# Side-chain mutations in a minibinder against CsoR

The binder covers a mostly helical surface near the C-terminus of CsoR, a copper-sensing transcriptional repressor from Cyanobacteriota. Leucine, isoleucine and alanine side chains run along this surface among charged and polar residues, and it ends in a short loop.

Target sequence: MNGSNRLGKESLPISQQAEHSQHHDTEHEHTDHTHGTGEPAHPHVHSEESLRRIANRLSRIEGHVRGIKTMVQQNSPCPDVLLQIAAVRGALDKVARIVLDEHLTECIARAAHEGNIDVEIKELKAALDRFLP

Starting binder, 64 residues: MTREEKGKIAAEKIYDFLAKLFEENPHKLERLKRFVGQDLSPKEMGKLLAEGLFQAFLKREAAQ

Folding the sequences together gives this model.
């Protein structure tokens, strides 16, 4: 008859784990010190505009994901849910590209300022290994 | 030398590094193609990134 290929498990009761998104982030956002040592301790040079762009895109993605959750709770057809999941993945890829582009641009700027390209290449490799495992 | 000249040298070294990285790591290249939206060889990908980022660097320097 109709293929109600719902996300198949509706039997698992929610465990009310009152887990909040806790930021154990003790980072001091006002103090980034640079000490020209062998250990790179560069100030993070992010424009407020760039951070706002990234945060705004993530906020839209957050709302999109919340909408998918609602679709699942309302027993929406699997193809409709999968389409929305694919859209969220695409949106996240665009955010990752923006973050990568900014990181690479900062690598060039630091090398031009400090003249130590070998250190910047090592840091770039580390970032790419995390982004493209 | 000028900051622009230092930046150009840095971009050239970053290009060499990226091209070699993608030649040696085909899976990284394939994953990055998804974000770039183009089917590029390792050297083409390295050039695209290094040249585009160098132009962004020059634009940033001129704005200062």
């Amino acid at each position: 008859m109709n293929g109600s290929n719902r996300l198949g498990k509706e039997s698992l009761p929610i465990s009310q784990q009152a887990e909040h998104s806790q930021h154990h982030d003790t980072e001091h956002e006002h103090t980034d010190h640079t000490h020209g040592t062998g250990e790179p301790a560069h100030p993070h040079v992010h424009s407020e505009e760039s951070l706002r762009r990234i945060a705004n895109r993530l906020s839209r993605i957050e709302g999109h994901v919340r909408g998918i959750k609602t679709m699942v709770q309302q027993n929406s057809p699997c193809p409709d849910v999968l389409l929305q999941i694919a859209a969220v993945r695409g949106a996240l890829d665009k955010v990752a590209r923006i973050v990568l582009d900014e990181h690479l641009t900062e690598c060039i700027a630091r090398a031009a300022h400090e003249g130590n390209i070998d250190v910047e290449i090592k840091e770039l490799k580390a970032a790419l290994d995390r982004f493209l495992p | 030398m000028t900051r622009e000249e230092k930046g150009k040298i840095a971009a050239e070294k970053i290009y060499d590094f990226l091209a070699k990285l993608f030649e040696e790591n085909p899976h990284k290249l394939e994953r990055l193609k998804r974000f770039v939206g183009q089917d590029l060889s390792p050297k083409e990908m390295g050039k695209l990134l290094a040249e585009g980022l160098f132009q962004a660097f020059l634009k940033r320097e001129a704005a200062q």

All structures and outcomes here are computed with a structural model, so they are plausible but untested by experiment. Each round makes one mutation in the current lead, the best design up to that point, and is judged against it.

## Methionine in place of Ile14

Ile14, in the binder's first helix, rests against target Ile108 and Ile117. With methionine here, the design is a poorer predicted binder than the start. The variant cannot be placed reliably on the target; a flexible chain may fit between these isoleucines less well than a compact, branched one.

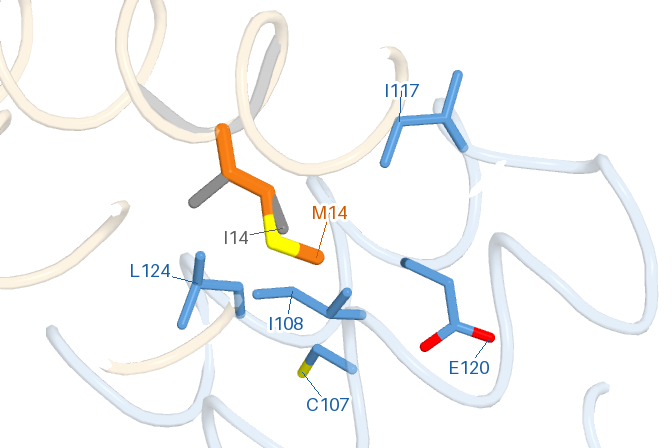
Methionine (orange) in place of Ile14 (gray), overlaid on the earlier pose, with target residues including Ile108 and Ile117 in blue. Throughout, dashed lines are the polar contacts of just the one model drawn; the text counts only contacts that most of the models share.

## Tryptophan in place of Arg31

Arg31, in the binder's second helix, lies against the target's terminal Pro133. Tryptophan makes a far poorer predicted binder, with no dependable pose. The rigid ring may crowd the end of the target chain, or the positive charge may be missed.

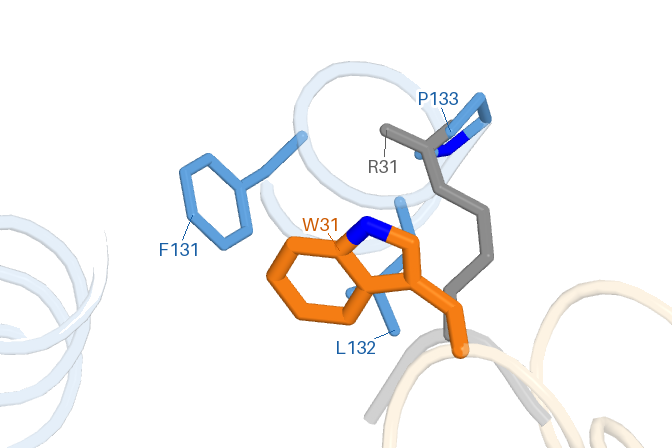
Tryptophan in place of Arg31, beside target Phe131, Leu132 and Pro133.

## Serine in place of Ala56

Ala56, in the binder's third helix, only grazes target Thr105. Serine leaves predicted binding about the same and is not kept. Its contact is equally faint, so the added hydroxyl apparently finds no useful partner.

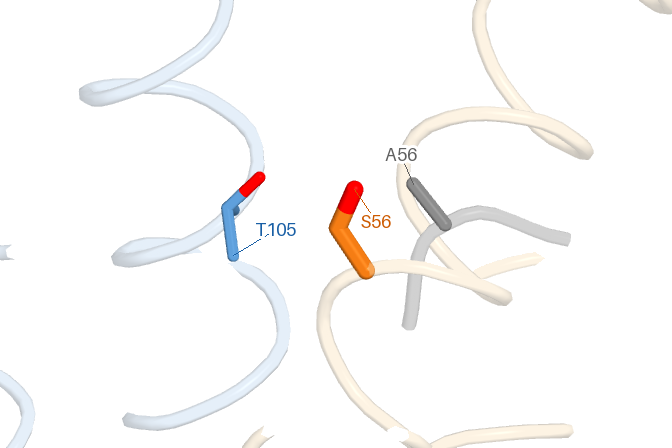
Serine in place of Ala56, near target Thr105.

## Isoleucine in place of Leu32

Leu32, in the binder's second helix, meets Leu132 in the target's terminal loop. The isoleucine variant is a better predicted binder and becomes the current lead. It meets the same leucine, so the gain may come from a closer fit of the differently branched side chain.

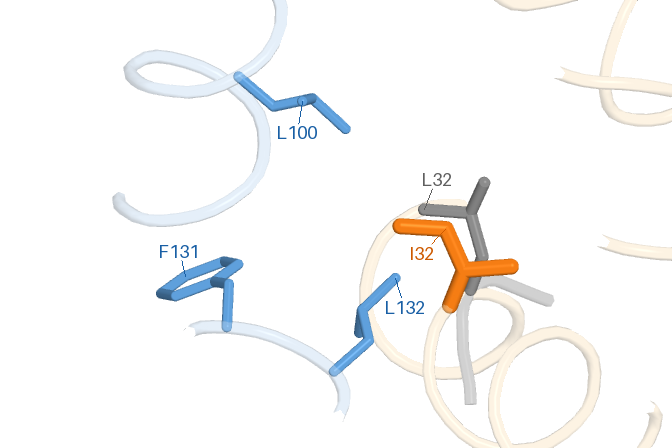
Isoleucine in place of Leu32, with target Leu100, Phe131 and Leu132.

## Aspartate in place of Val36

Val36, also in the second helix, brushes target Arg97. Aspartate yields a poorer predicted binder. It does form a salt bridge with Arg97, while binder Phe17 gains contact with target Leu128 and binder Phe35 with Arg97. These gains do not explain the result; aspartate's low helix propensity or the cost of shedding its water may outweigh them.

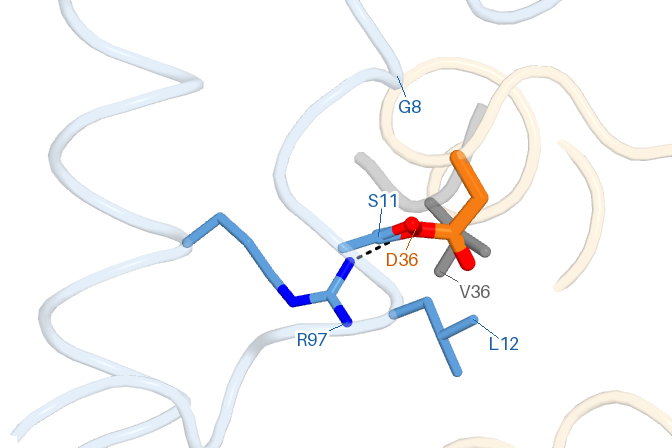
Aspartate in place of Val36, near target Arg97, with the earlier binder overlaid on the new pose.

## Arginine in place of Ile32

The current lead's Ile32 sits against target Leu132. Arginine here gives a far poorer predicted binder. No reliable complex emerges, which suggests that this position needs a nonpolar side chain, such as leucine or preferably isoleucine, opposite the target's leucine.

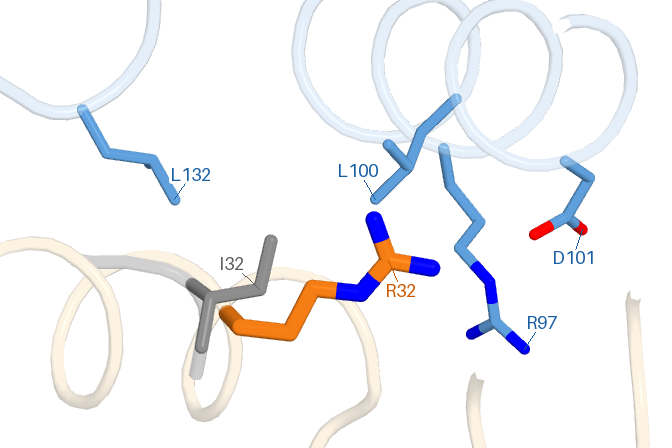
Arginine in place of Ile32, overlaid on the earlier pose near target Leu100 and Leu132.

## Tryptophan in place of Phe35

Phe35, in the binder's second helix, contacts target Asp93, Phe131 and Leu132. The tryptophan variant is a poorer predicted binder. Its ring keeps Leu132 but trades the others for target Ala96, Arg97 and Leu100, with a backbone hydrogen bond to Arg97. The larger ring probably fits less well in the space that phenylalanine occupies.

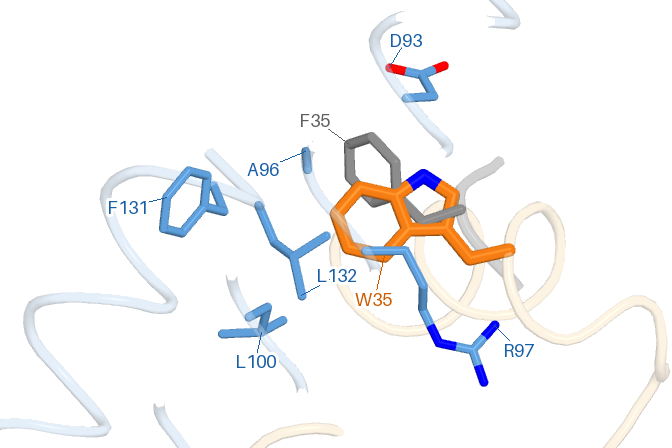
Tryptophan in place of Phe35, among target Asp93, Ala96, Arg97, Leu100, Phe131 and Leu132.

## Glutamine in place of Arg60

In the current lead, Arg60 of the third helix leans on target Thr105. Glutamine makes neither a better nor a poorer predicted binder, and arginine stays. The new side chain has no lasting contact with the target, implying that arginine's contact contributes little.

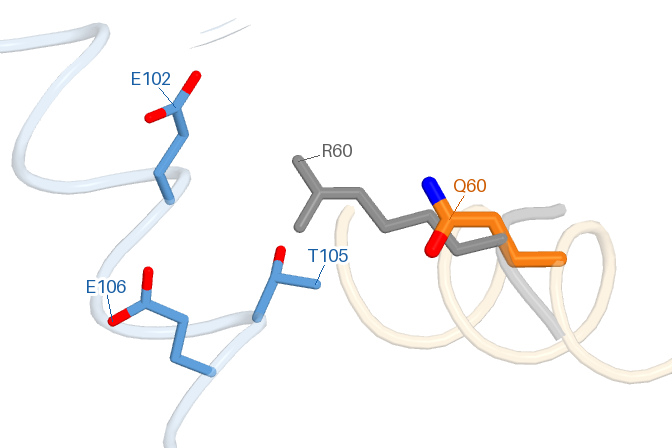
Glutamine in place of Arg60, with target Glu102, Thr105 and Glu106.

## Lysine in place of Arg3

Arg3, early in the binder's first helix, lightly touches target Ala112 and His113. The lysine variant is a comparable predicted binder and is not adopted. Lysine settles against His113, binder Glu61 gains a hydrogen bond to that histidine, and binder Arg34 gains contact with target Asp93, all without a clear net benefit.

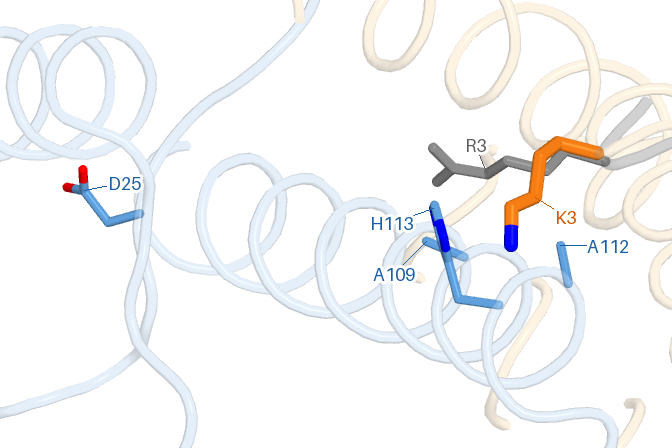
Lysine in place of Arg3, near target Ala112 and His113.

## Tyrosine in place of Arg60

This round puts an aromatic ring where binder Arg60 meets target Thr105. The result is a far poorer predicted binder, whose placement is uncertain. Since glutamine is tolerated, the bulky, rigid ring is a likelier cause than the lost charge.

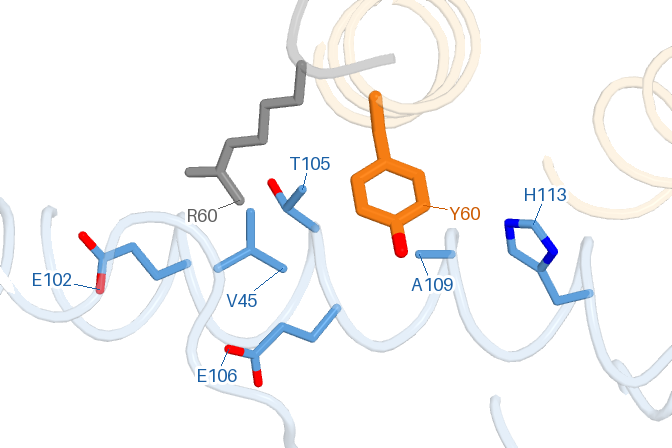
Tyrosine in place of Arg60, with target Glu102, Thr105, Glu106 and Ala109.

## Asparagine in place of Phe57

Phe57, in the binder's third helix, covers target Ile108, Ala109 and Ala112. Predicted binding is essentially unchanged with asparagine, and the current lead stands. Asparagine only skims target Thr105 and Ala109, so the ring seems to matter less than its contacts suggest.

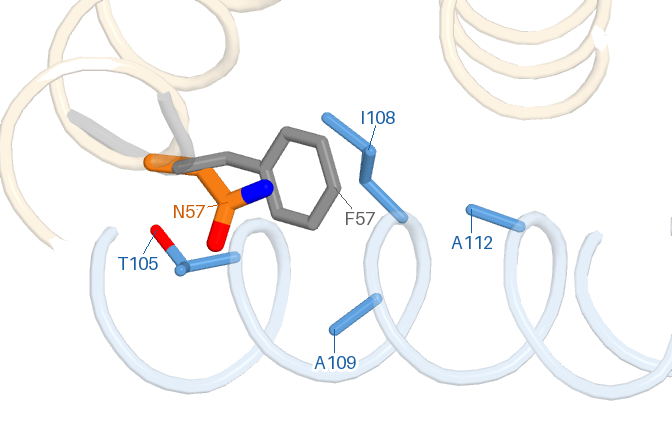
Asparagine in place of Phe57, facing target Thr105, Ile108, Ala109 and Ala112.

## Methionine in place of Phe57

The same binder ring, over target Ile108, Ala109 and Ala112, now gives way to a flexible nonpolar chain. This too is an equivalent predicted binder, and phenylalanine remains. Methionine retains Ile108 and Ala109, again pointing to a tolerant position.

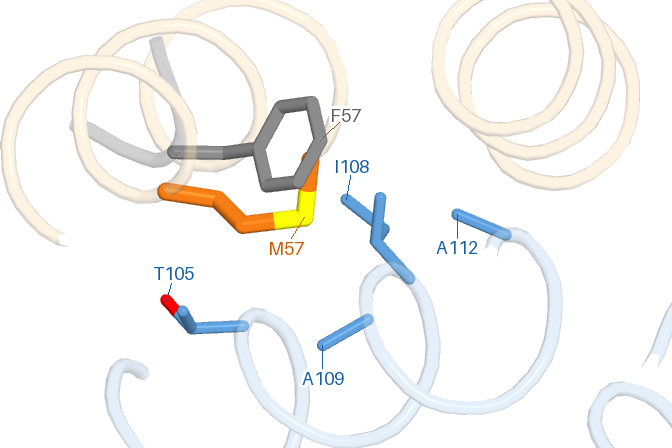
Methionine in place of Phe57, facing target Ile108, Ala109 and Ala112.

## Arginine in place of Ala10

Ala10, in the binder's first helix, sits against target Ile117. Arginine turns the design into a far poorer predicted binder. With no trustworthy pose the cause is uncertain, but a long, charged side chain may be hard to accommodate on this nonpolar patch.

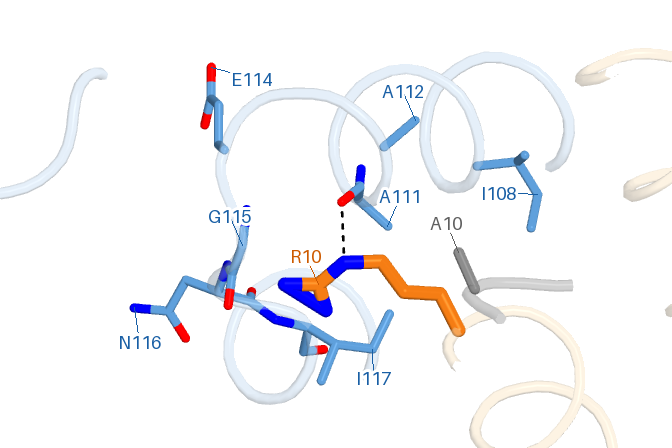
Arginine in place of Ala10, near target Ile108, Ala111, Ala112 and Ile117.

## Glutamate in place of Ala56

Binder Ala56, in marginal contact with target Thr105, now takes an acidic side chain. The variant is a far better predicted binder, and Glu56 joins Ile32 in the current lead. Glutamate also only grazes Thr105, so the contacts do not explain the gain. Because serine has no such effect, length or charge may matter, perhaps through pairing with binder Arg60 one helical turn away.

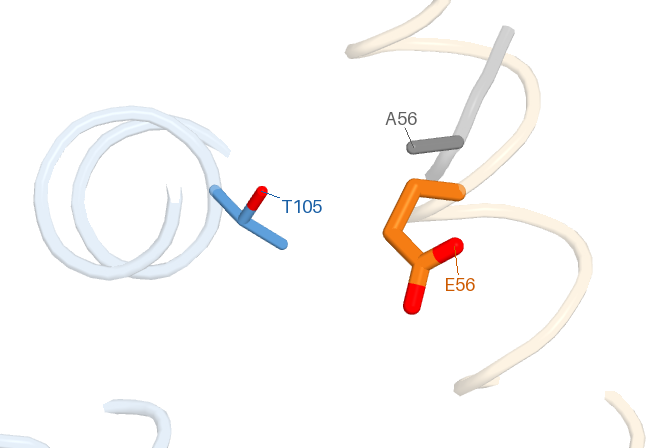
Glutamate in place of Ala56, near target Thr105.

## Arginine in place of Lys28

Lys28, in the binder's second helix, forms a salt bridge with target Asp129 and lies against target Leu132, hydrogen bonding to its backbone. Arginine produces a poorer predicted binder. It keeps all these interactions and adds packing against Asp129, leaving no lost contact to blame. Lysine's compact charged tip may suit the geometry better.

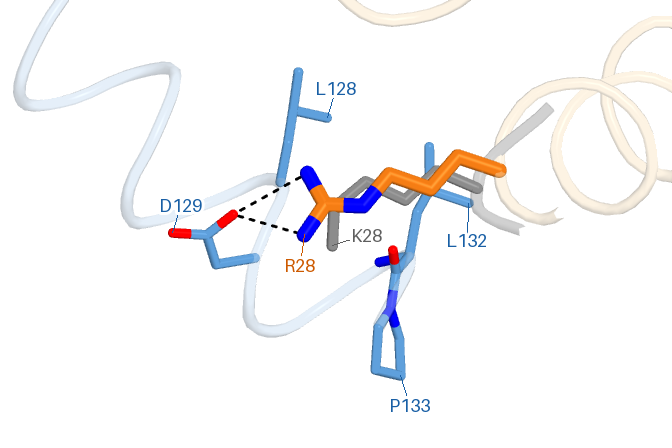
Arginine in place of Lys28, with target Asp129 and Leu132.

## Alanine in place of Leu53

Leu53, in the binder's third helix, presses on target Leu104 and Ile108. Alanine makes a better predicted binder and is carried forward. It keeps only Leu104, while binder Glu56 now rests more fully against target Thr105. The smaller side chain may let the helix settle closer to the target.

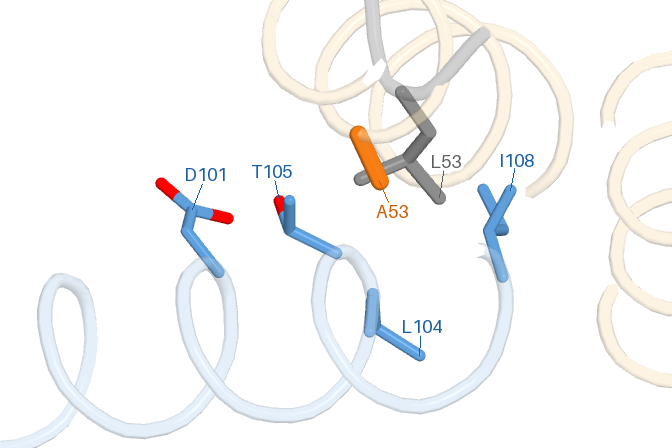
Alanine in place of Leu53, with target Leu104, Thr105 and Ile108.

## Alanine in place of Phe22

Phe22, in the binder's first helix, makes only glancing contact with target Leu132. The alanine variant is a poorer predicted binder. Alanine has no steady contact, and binder Arg34 loses its packing and salt bridge with target Asp93, along with its proximity to the like-charged target Arg89. Binder Lys13 gains a salt bridge with target Asp118, and binder Phe17 and Phe35 reach target Leu128 and Arg97, respectively. Such scattered changes suggest that Phe22 braces the binder's own helices.

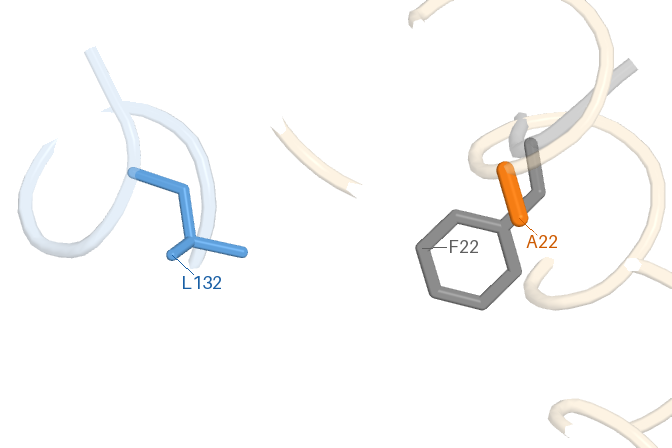
Alanine in place of Phe22, near target Leu132.

## Leucine in place of Phe54

Phe54, in the binder's third helix, just reaches target Ile108. Leucine gives a similar predicted binder and is not retained. It touches Ile108 as lightly, so either nonpolar side chain appears adequate.

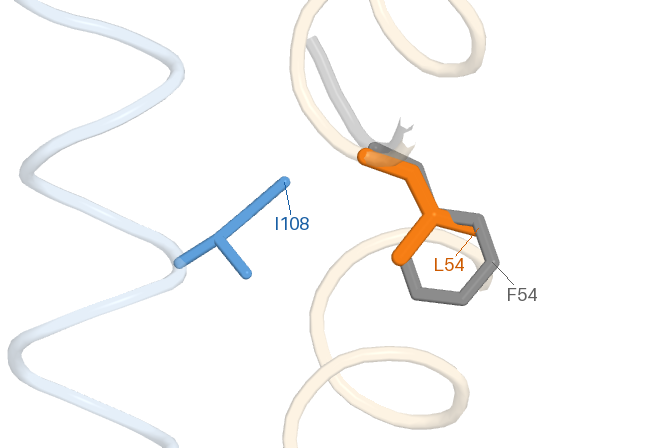
Leucine in place of Phe54, near target Ile108.

## Tyrosine in place of Ala10

Here an aromatic side chain replaces binder Ala10, which contacts target Ile117. The variant is about as good a predicted binder as the current lead, so alanine stays. Tyrosine spreads over target Ala111, Ala112 and Ile117. Its tolerance suggests that arginine's penalty here comes from charge more than size.

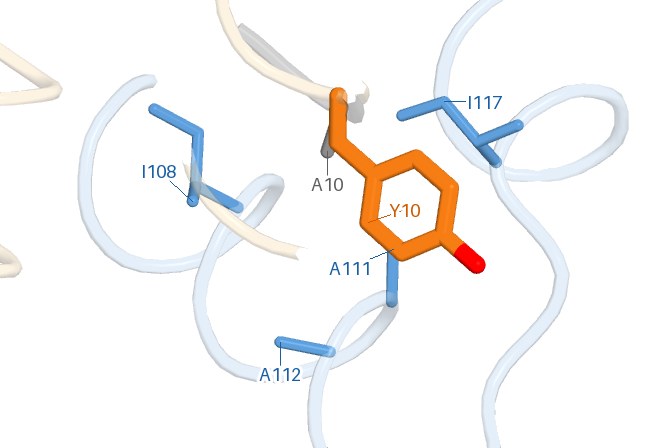
Tyrosine in place of Ala10, with target Ala111, Ala112 and Ile117.

## The final design

The best design overall carries isoleucine in place of Leu32, alanine in place of Leu53 and glutamate in place of Ala56. It is a far better predicted binder than the start, and its interface is modelled with confidence.

Final sequence: MTREEKGKIAAEKIYDFLAKLFEENPHKLERIKRFVGQDLSPKEMGKLLAEGAFQEFLKREAAQ

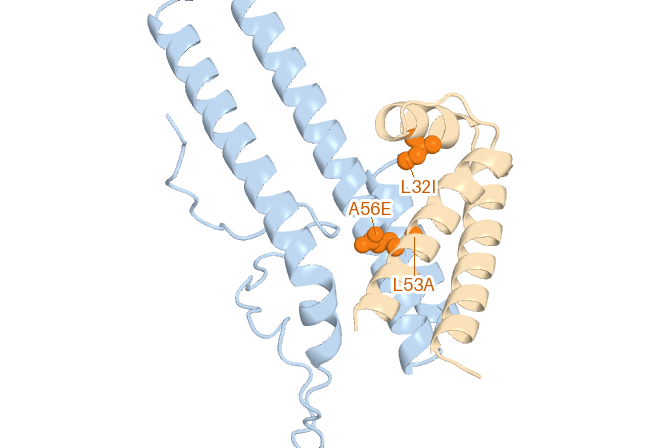
The final complex, with the target pale blue, the binder pale orange and the side chains that differ from the start as orange spheres.

## What CsoR wants from a binder

The predictions favor well-fitted nonpolar side chains along the target's hydrophobic strip. In the binder's first helix, Ile14 covers target Ile108 and Ile117. Binder Phe17 and Leu21, neither varied here, extend that cover from target Ile121 to Leu128, and binder Phe22 probably supports the fold.

The binder's second helix appears especially selective. The predictions favor Ile32 against target Leu132, Phe35 by target Phe131, Lys28 paired with target Asp129, and Arg31 beside the terminal loop. In the third helix, they favor a small alanine at position 53 against target Leu104 and glutamate at 56 beside target Thr105. Binder positions 3, 54 and 57 tolerate the substitutions tried.

The predictions disfavor arginine at binder positions 10, 28 and 32, tryptophan at 31 and 35, tyrosine at 60, methionine at 14, alanine at 22 and aspartate at 36. On this surface, an added contact or salt bridge does not by itself make a better predicted binder.